Side-chain substitutions in a nanobody against a ricin B lectin domain

A loop proline, flanked in sequence by a threonine and a leucine, marked the binding site on the target, a ricin B lectin domain-containing protein from Paramarasmius palmivorus. The binder was a nanobody (VHH) of 115 residues. All structures and changes in binding described here were predicted computationally, and none was confirmed by measurement.

Target sequence: MPLPTQYYKVSNGGLFLALASETPNTPLSLQQDDGSSQMKWHTENQAGGAYYYLFSFYDGSTRKLGATVTTALAPDADVVGGTASKQWVITHAPGAASDIYSIVINGYAVTNNNGLVQLEAFDSTASSVPANQQWSFTKWQ

Starting nanobody sequence: EVQLVESGGGLVQAGESLRLSCAASGSTSGILLWGWYRQPPGKQREGVAAINAVGIAAYAESVKGRFAISKANAKNTVYLQMNSLRPEDTAVYYCKVTKDLNMYWGQGTQVTVSS

Predicted structure:
């Protein structure tokens, strides 16, 4: 079942996706859970779950910073905050717990590279997703 | 086109410090993001730190509190101050810049930390 539009904490390896500033081109980071709005992601279901926008600093109306990539899509591209989100394909990770998803665009997955958040090649035909491409979506509350 | 030259690597004892530098030359206007990456022996290259044009940084968890990325805007140079070095920090360290739609990489500098 697709993720509903909701506020989530998004984590890998016990660390949480965060955006430390509203300044464009701020790299996404992974941080200890501190309850701050920096790790509050409005995940917006589009086209019946065909893709999602990911926004931080969302106020319910006008202010939001989207998870995006400003370079060509390639390995080691940094995921940063920008004025718009990429159209992320978010699907359950095969063989993982029900709250674990991959976050993918055009064959590249959002990846935890030792605490930095970057794109790496994604194998959509594999029976399992690498652990550093497995993201837990937990409702913000 | 951007050319990147890393320097400052070497052999040190655990607990010591090193400072890496990465000088950018060529078409350096429009750099959006600077980064340090490392490739430990026998492992894939991994991110270490990144800093944007206004000085906001992100760090790998394993280096938080020990490493500091900074840049000298007037010199088109980014630095990595590495304190409290451990043997597991042993790697070839690479500089990367993001400019427009492209990523540019340096040739790397070896850091070896002996126990």
């Amino acid at each position: 079942m697709p993720l509903p539009t909701q506020y989530y904490k998004v984590s890998n390896g016990g660390l949480f996706l965060a955006l430390a500033s509203e300044t464009p081109n701020t790299p996404l980071s992974l941080q200890q859970d501190d309850g701050s709005s920096q790790m509050k992601w409005h995940t917006e279901n589009q086209a019946g779950g065909a893709y999602y926008y990911l926004f931080s600093f969302y106020d319910g109306s006008t202010r939001k910073l989207g998870a995006t990539v400003t370079t060509a899509l390639a390995p080691d591209a940094d995921v940063v905050g920008g004025t718009a989100s990429k159209q992320w394909v978010i699907t359950h990770a095969p063989g993982a717990a029900s709250d674990i998803y991959s976050i993918v665009i055009n064959g590249y997955a959002v990846t935890n590279n030792n605490g930095l958040v970057q794109l790496e090649a994604f194998d959509s035909t594999a029976s399992s997703v690498p652990a550093n491409q497995q993201w837990s979506f937990t409702k913000w509350q | 086109e951007v050319q990147l030259v890393e320097s400052g690597g070497g052999l040190v004892q655990a607990g010591e410090s090193l400072r890496l530098s990465c000088a950018a030359s060529g078409s350096t206007s429009g750099i959006l993001l600077w980064g340090w990456y490392r490739q430990p022996p026998g492992k894939q290259r991994e991110g270490v730190a990144a800093i944007n044009a206004v000085g906001i940084a992100a760090y790998a968890e394993s280096v938080k509190g020990r490493f500091a990325i900074s840049k000298a805007n007037a010199k088109n140079t980014v630095y990595l101050q590495m304190n409290s070095l451990r043997p597991e920090d042993t790697a070839v360290y690479y500089c990367k810049v993001t400019k427009d739609l492209n990523m540019y990489w340096g040739q790397g500098t070896q850091v070896t930390v002996s126990s």

Residues are numbered sequentially along each chain, without an antibody numbering scheme. In the starting model, the proline, target Pro27, lay against binder Leu33 of CDR1 and Ala58 of CDR2. CDR3 met the target loop spanning Thr71 to Asp78, while the framework reached target Asn114 and Gln118. Each round modified the best design so far, termed the reference, and was compared with it.

Round 1. The predicted binding outcome for binder isoleucine 56 to phenylalanine, together with asparagine 102 to alanine, was a large loss. Ile56 in CDR2 had rested against target Ser21 and Thr26, whereas Asn102 in CDR3 only grazed target Thr71. The variant could not be placed reliably on the target, and this round could not separate the two substitutions.

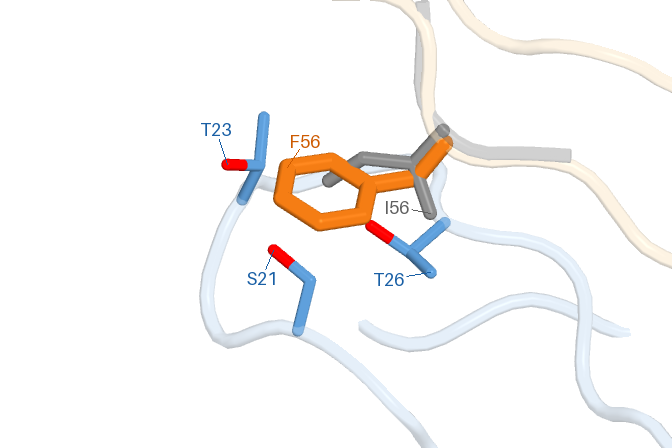
Isoleucine 56 to phenylalanine near target Ser21, Thr23 and Thr26, with the old side chain gray, the new one orange and target residues blue. The close-ups each come from a single predicted structure, whose polar contacts are dashed; the description keeps to bonds found in a majority of the models.

Round 2. Taken alone, binder isoleucine 56 to histidine was predicted to bind less tightly than the reference. No dependable binding arrangement emerged. A flat, polar ring may have been a poor replacement for the branched hydrocarbon that fitted against target Ser21 and Thr26.

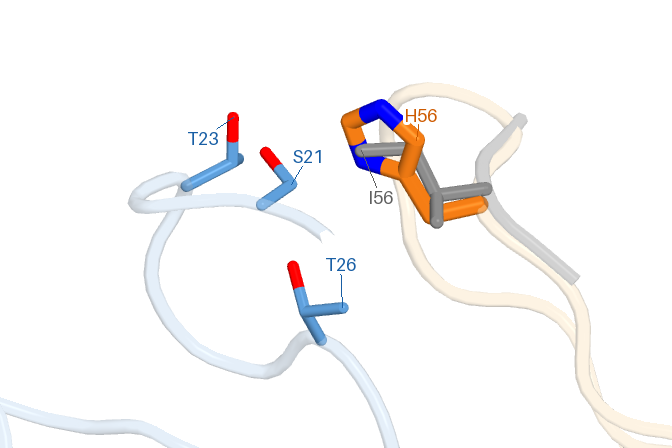
Isoleucine 56 to histidine near target Ser21, Thr23 and Thr26.

Round 3. For binder alanine 50 to leucine, binding was expected to be much stronger than the reference's. The alanine methyl group in CDR2 had hardly reached target Pro27, but leucine contacted Pro27, Asp78 and Leu116. Binder Met103 also gained a contact with target Thr71. Leucine probably filled a gap and buried the nonpolar surfaces of Pro27 and Leu116. This variant became the reference.

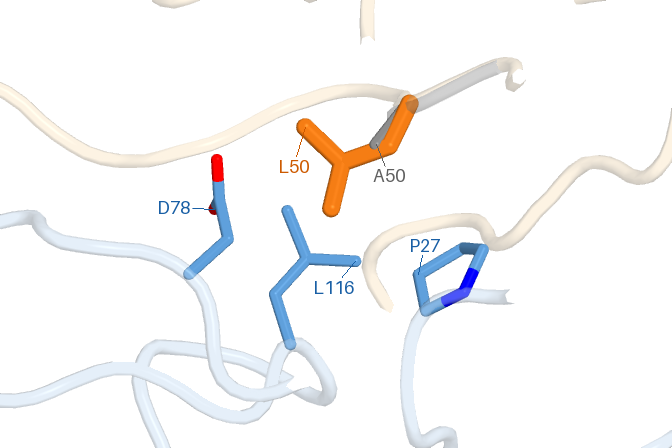
Alanine 50 to leucine near target Pro27, Asp78 and Leu116.

Round 4. Binder leucine 33 to threonine gave a large predicted loss in binding. Leu33 had lain against target Pro27 and Asp78, and the variant had no trustworthy position on the target. The shorter, more polar threonine may have been unable to span the distance to those residues.

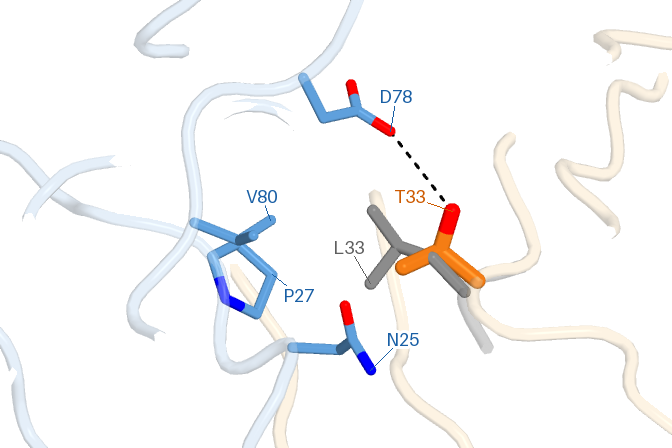
Leucine 33 to threonine near target Asn25, Pro27, Asp78 and Val80.

Round 5. On its own, binder leucine 50 to phenylalanine was modelled as binding far less tightly than the reference. The complex could not be predicted with confidence. The space bounded by target Pro27, Asp78 and Leu116 presumably accommodated leucine but not a larger, rigid ring.

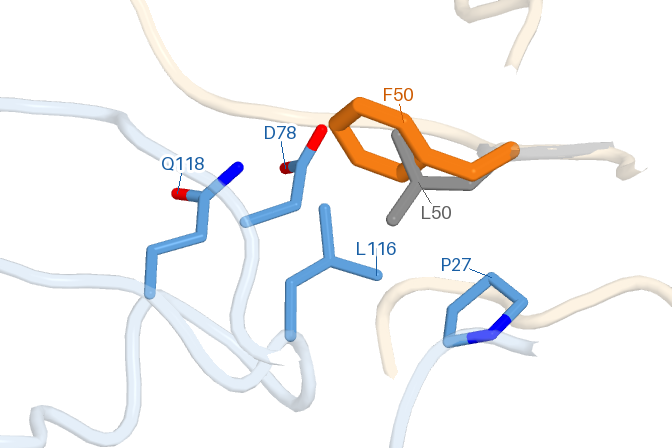
Leucine 50 to phenylalanine near target Pro27, Asp78, Leu116 and Gln118.

Round 6. For binder leucine 33 to glutamine, the expected binding was much weaker than the reference's. The placement of the nanobody was again uncertain. Glutamine is no shorter than leucine, which suggested that length was insufficient: its neutral amide may have offered too little in exchange for leucine's nonpolar contact with target Pro27.

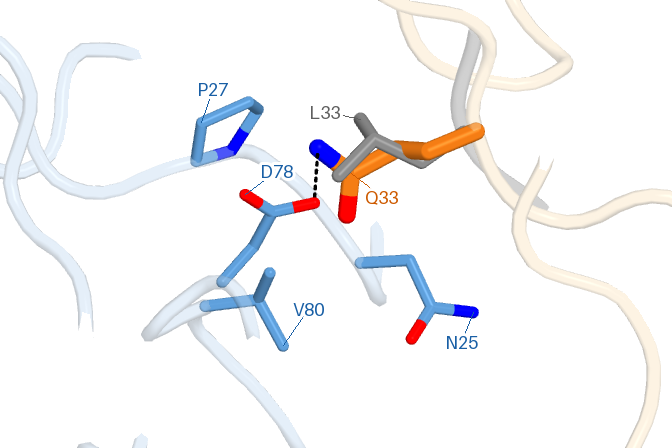
Leucine 33 to glutamine near target Asn25, Pro27, Asp78 and Val80.

Round 7. The computed binding outcome for binder asparagine 52 to histidine was a loss. Asn52 in CDR2 had hydrogen-bonded to target Thr26 and the backbone of Asn25. Histidine kept the Asn25 interactions and bonded to the Pro24 backbone, but gave up Thr26.

Elsewhere, binder Ala58 left target Pro27, and binder Tyr37 lost a hydrogen bond to target Asp78. Contacts gained by binder Tyr37 and Trp105 with target Asp76, and by binder Glu61 with target Leu15, evidently did not compensate. The larger ring may have shifted the nanobody on the site.

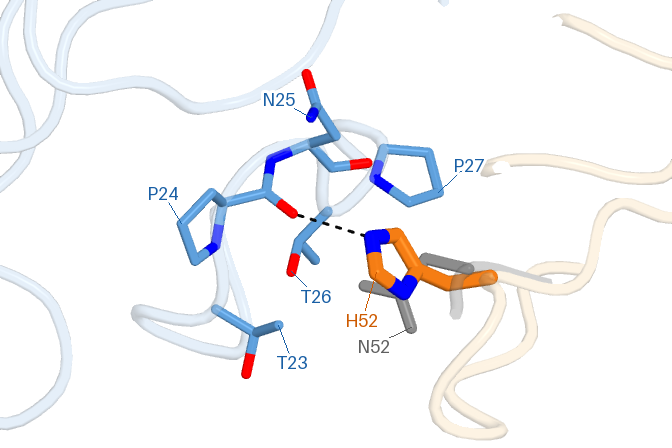
Asparagine 52 to histidine near target Pro24, Asn25 and Thr26.

Round 8. By itself, binder lysine 96 to arginine was predicted to bind more tightly than the reference. Both side chains, in CDR3, formed a salt bridge with target Asp78 and a hydrogen bond to the Asp76 backbone. Binder Tyr37 lost its close fit against target Gln118, and binder Met103 its contact with target Thr71, so the contacts did not explain the gain. Arginine's broad guanidinium group may have engaged both acceptors with better geometry. The substitution was carried forward.

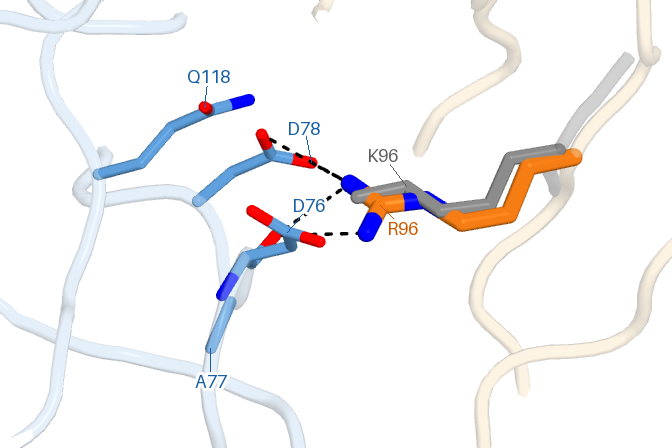
Lysine 96 to arginine near target Asp76, Ala77 and Asp78.

Round 9. For binder isoleucine 56 to lysine, binding was expected to be weaker than that of the reference. Lysine still touched target Ser21 but no longer Thr26. A flexible, charged chain probably covered this uncharged patch less well than the compact isoleucine.

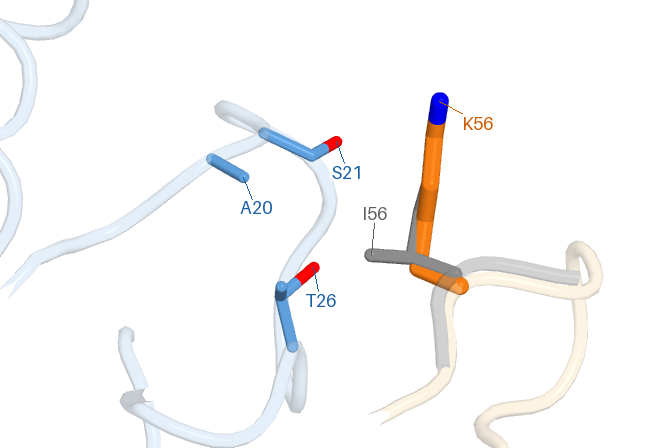
Isoleucine 56 to lysine near target Ala20, Ser21 and Thr26.

Round 10. Relative to the reference, binder isoleucine 56 to tyrosine produced a predicted loss in binding. Tyrosine left target Ser21, lay against Ala20, Thr26 and Pro27, and hydrogen-bonded to Ser29. Binder Asn52 meanwhile lost its bond to the backbone of target Asn25. The ring may have disturbed the neighbouring fit enough to outweigh its wider reach.

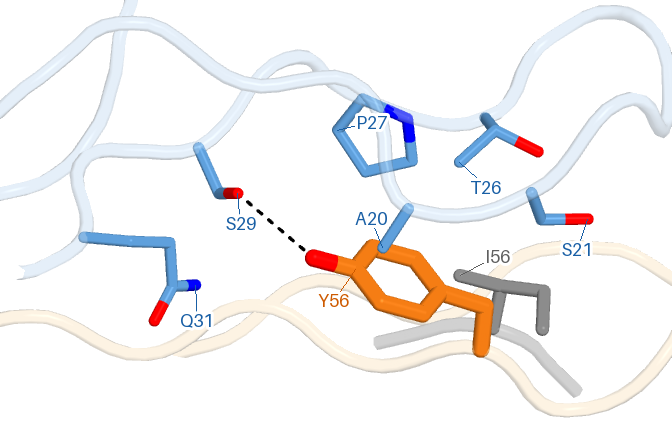
Isoleucine 56 to tyrosine near target Ala20, Ser21, Thr26, Pro27 and Ser29.

Round 11. Taken together, binder alanine 58 to leucine and arginine 96 to methionine were predicted to bind far less tightly than the reference. No reliable complex was obtained. Methionine could supply neither the salt bridge to target Asp78 nor the side-chain hydrogen bond to the Asp76 backbone, and leucine may have crowded target Pro27. Neither effect was isolated.

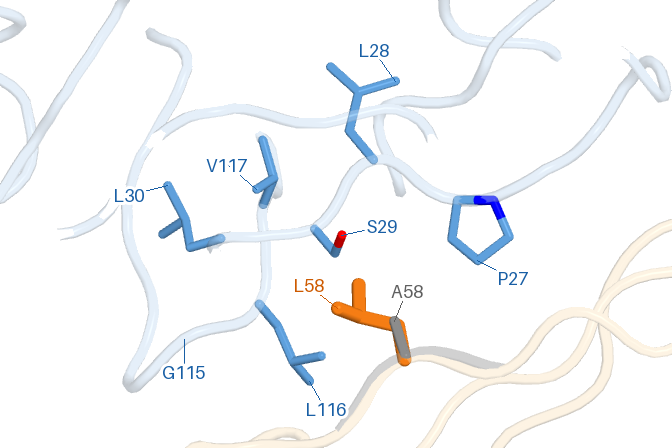
Alanine 58 to leucine, laid onto the earlier design's pose, near target Pro27, Ser29 and Leu116.

Round 12. For binder isoleucine 56 to phenylalanine, now as a single substitution, the expected binding was much weaker than the reference's. The ring retained target Thr26 but exchanged Ser21 for Ala20, and binder Ser62 lost a hydrogen bond to target Asn114. Phenylalanine lacks the hydroxyl with which tyrosine had reached target Ser29, which may explain its larger penalty. It could also have accounted for the result of round 1, although that reference differed.

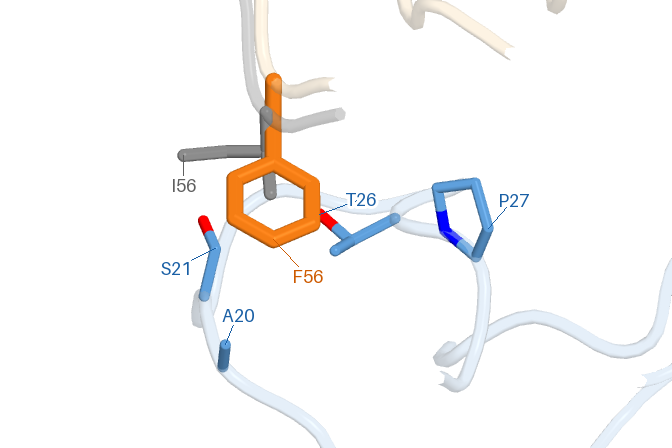
Isoleucine 56 to phenylalanine near target Ala20, Ser21, Thr26 and Pro27.

Round 13. The modelled binding outcome for binder leucine 50 to alanine was a large loss. This reversion removed the contacts with target Asp78 and Leu116 and left only a marginal one with Pro27. It mirrored round 3 and indicated that filling this space still mattered with Arg96 in the binder.

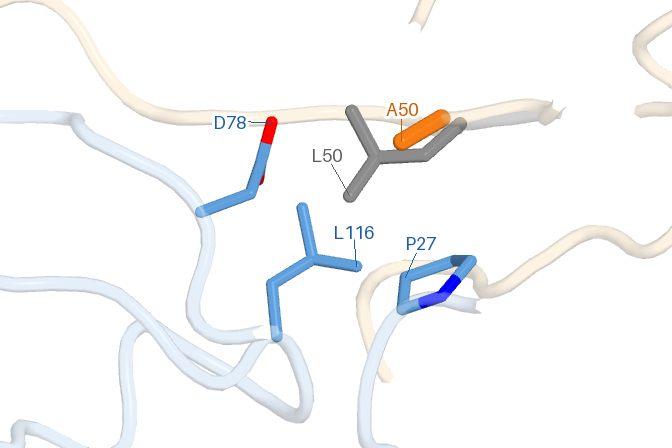
Leucine 50 to alanine near target Pro27, Asp78 and Leu116.

Round 14. Taken alone, binder arginine 96 to histidine was computed to bind far less tightly than the reference. The model did not settle on a credible arrangement. Histidine is shorter than lysine or arginine and mostly uncharged at neutral pH, so it probably could not maintain their interactions with target Asp78 and the Asp76 backbone.

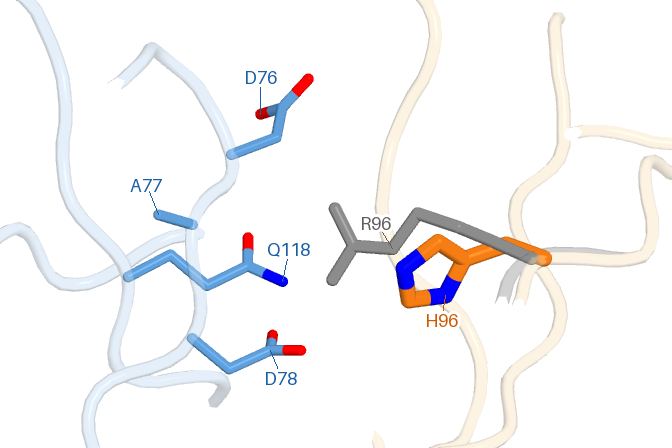
Arginine 96 to histidine, laid onto the earlier design's pose, near target Asp76, Ala77 and Asp78.

Round 15. For binder leucine 50 to phenylalanine with alanine 58 to glycine, binding was expected to be much weaker than the reference's. Both original residues had touched target Pro27, and the variant could not be positioned with any certainty. Any room freed by glycine did not rescue the phenylalanine, which had been similarly unfavorable in round 5. The effect of glycine itself remained unknown.

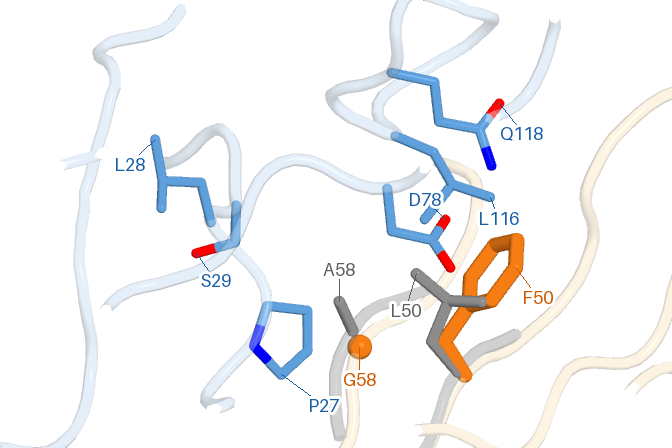
Leucine 50 to phenylalanine and alanine 58 to glycine, laid onto the earlier design's pose, near target Pro27, Asp78 and Leu116.

Round 16. Binder leucine 33 to arginine left predicted binding essentially unchanged. Arginine gave up target Pro27 but formed a salt bridge with Asp78, hydrogen-bonded to Thr70 and lay against Val80. Binder Asn52 lost its bond to the backbone of target Asn25. The charge pairing, unavailable to threonine or glutamine, plausibly offset these losses. The reference retained leucine.

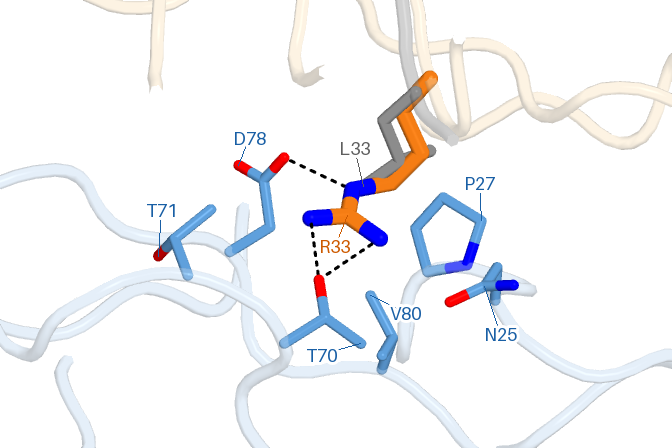
Leucine 33 to arginine near target Pro27, Thr70, Asp78 and Val80.

Round 17. In combination, binder alanine 58 to valine and leucine 101 to isoleucine were predicted to bind more tightly than the reference. Valine kept the contact with target Pro27 and extended to Ser29 and Leu116. Ile101 in CDR3, like leucine, rested on target Thr71 and shared a backbone hydrogen bond with Ala72. Binder Asn52 lost its bond to the backbone of target Asn25. The added coverage by valine offered a plausible explanation, but neither substitution was tested alone. Both entered the reference.

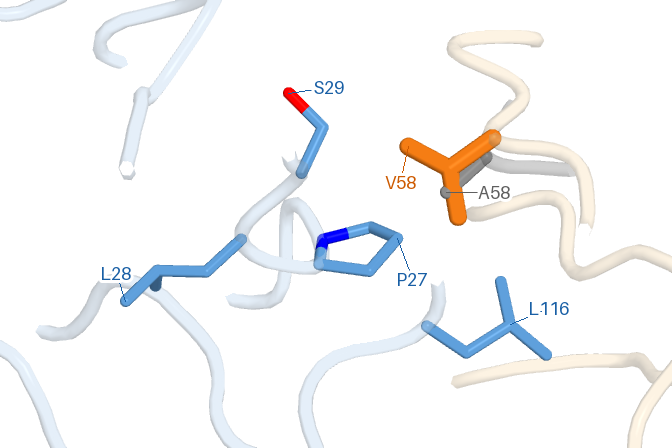
Alanine 58 to valine near target Pro27, Ser29 and Leu116.

Round 18. For binder aspartate 100 to glutamine, the expected binding was on par with the reference's. Either side chain, in CDR3, only skimmed target Thr70 and Thr71, so removing the charge probably mattered little at this peripheral position. The substitution was not kept.

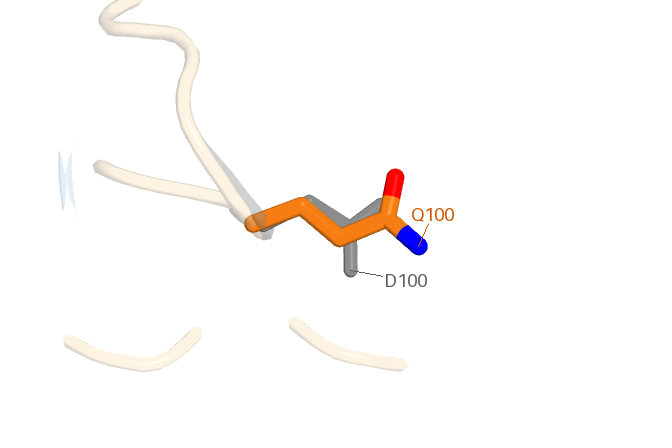
Aspartate 100 to glutamine, with no target residue close enough to be drawn.

The best design overall came from round 17 and carried alanine 50 to leucine, alanine 58 to valine, lysine 96 to arginine and leucine 101 to isoleucine. Its interface was modelled with confidence, and it was predicted to bind much more strongly than the starting nanobody.

Final nanobody sequence: EVQLVESGGGLVQAGESLRLSCAASGSTSGILLWGWYRQPPGKQREGVALINAVGIAVYAESVKGRFAISKANAKNTVYLQMNSLRPEDTAVYYCRVTKDINMYWGQGTQVTVSS

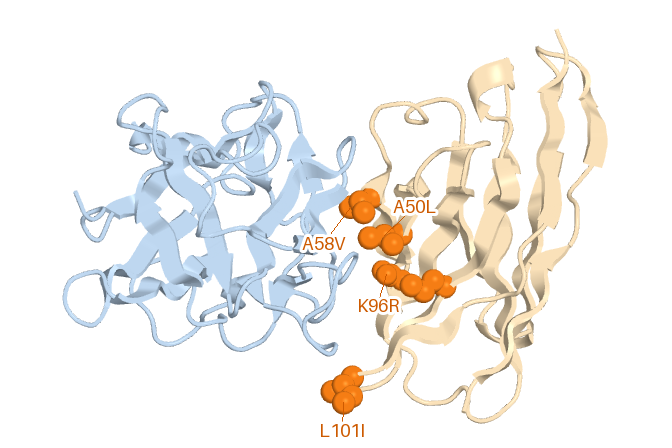
The whole final complex, with the target pale blue, the binder pale orange and the side chains that differ from the start as orange spheres.

The predictions favored medium-sized aliphatic side chains around target Pro27, supplied by binder Leu33, Leu50 and Val58. Position 50 was sensitive to size, with alanine apparently too small and phenylalanine too large. Position 33 tolerated arginine, which paired with target Asp78, but not threonine or glutamine. Valine at 58 was supported only in combination with Ile101, beside target Thr71.

Against target Ser21 and Thr26, binder position 56 favored isoleucine over lysine and every ring tested, while position 52 favored asparagine, bonded to Thr26, over histidine. Facing target Asp76 and Asp78, position 96 favored a long, positively charged side chain, with arginine ahead of lysine. Binder Tyr37, Glu61 and Lys64 kept hydrogen bonds to target Gln118, Asn114 and Leu30, respectively, but were never varied. Overall, the predictions favored filling the space around Pro27 while avoiding aromatic bulk in CDR2 and preserving the positive charge opposite Asp78.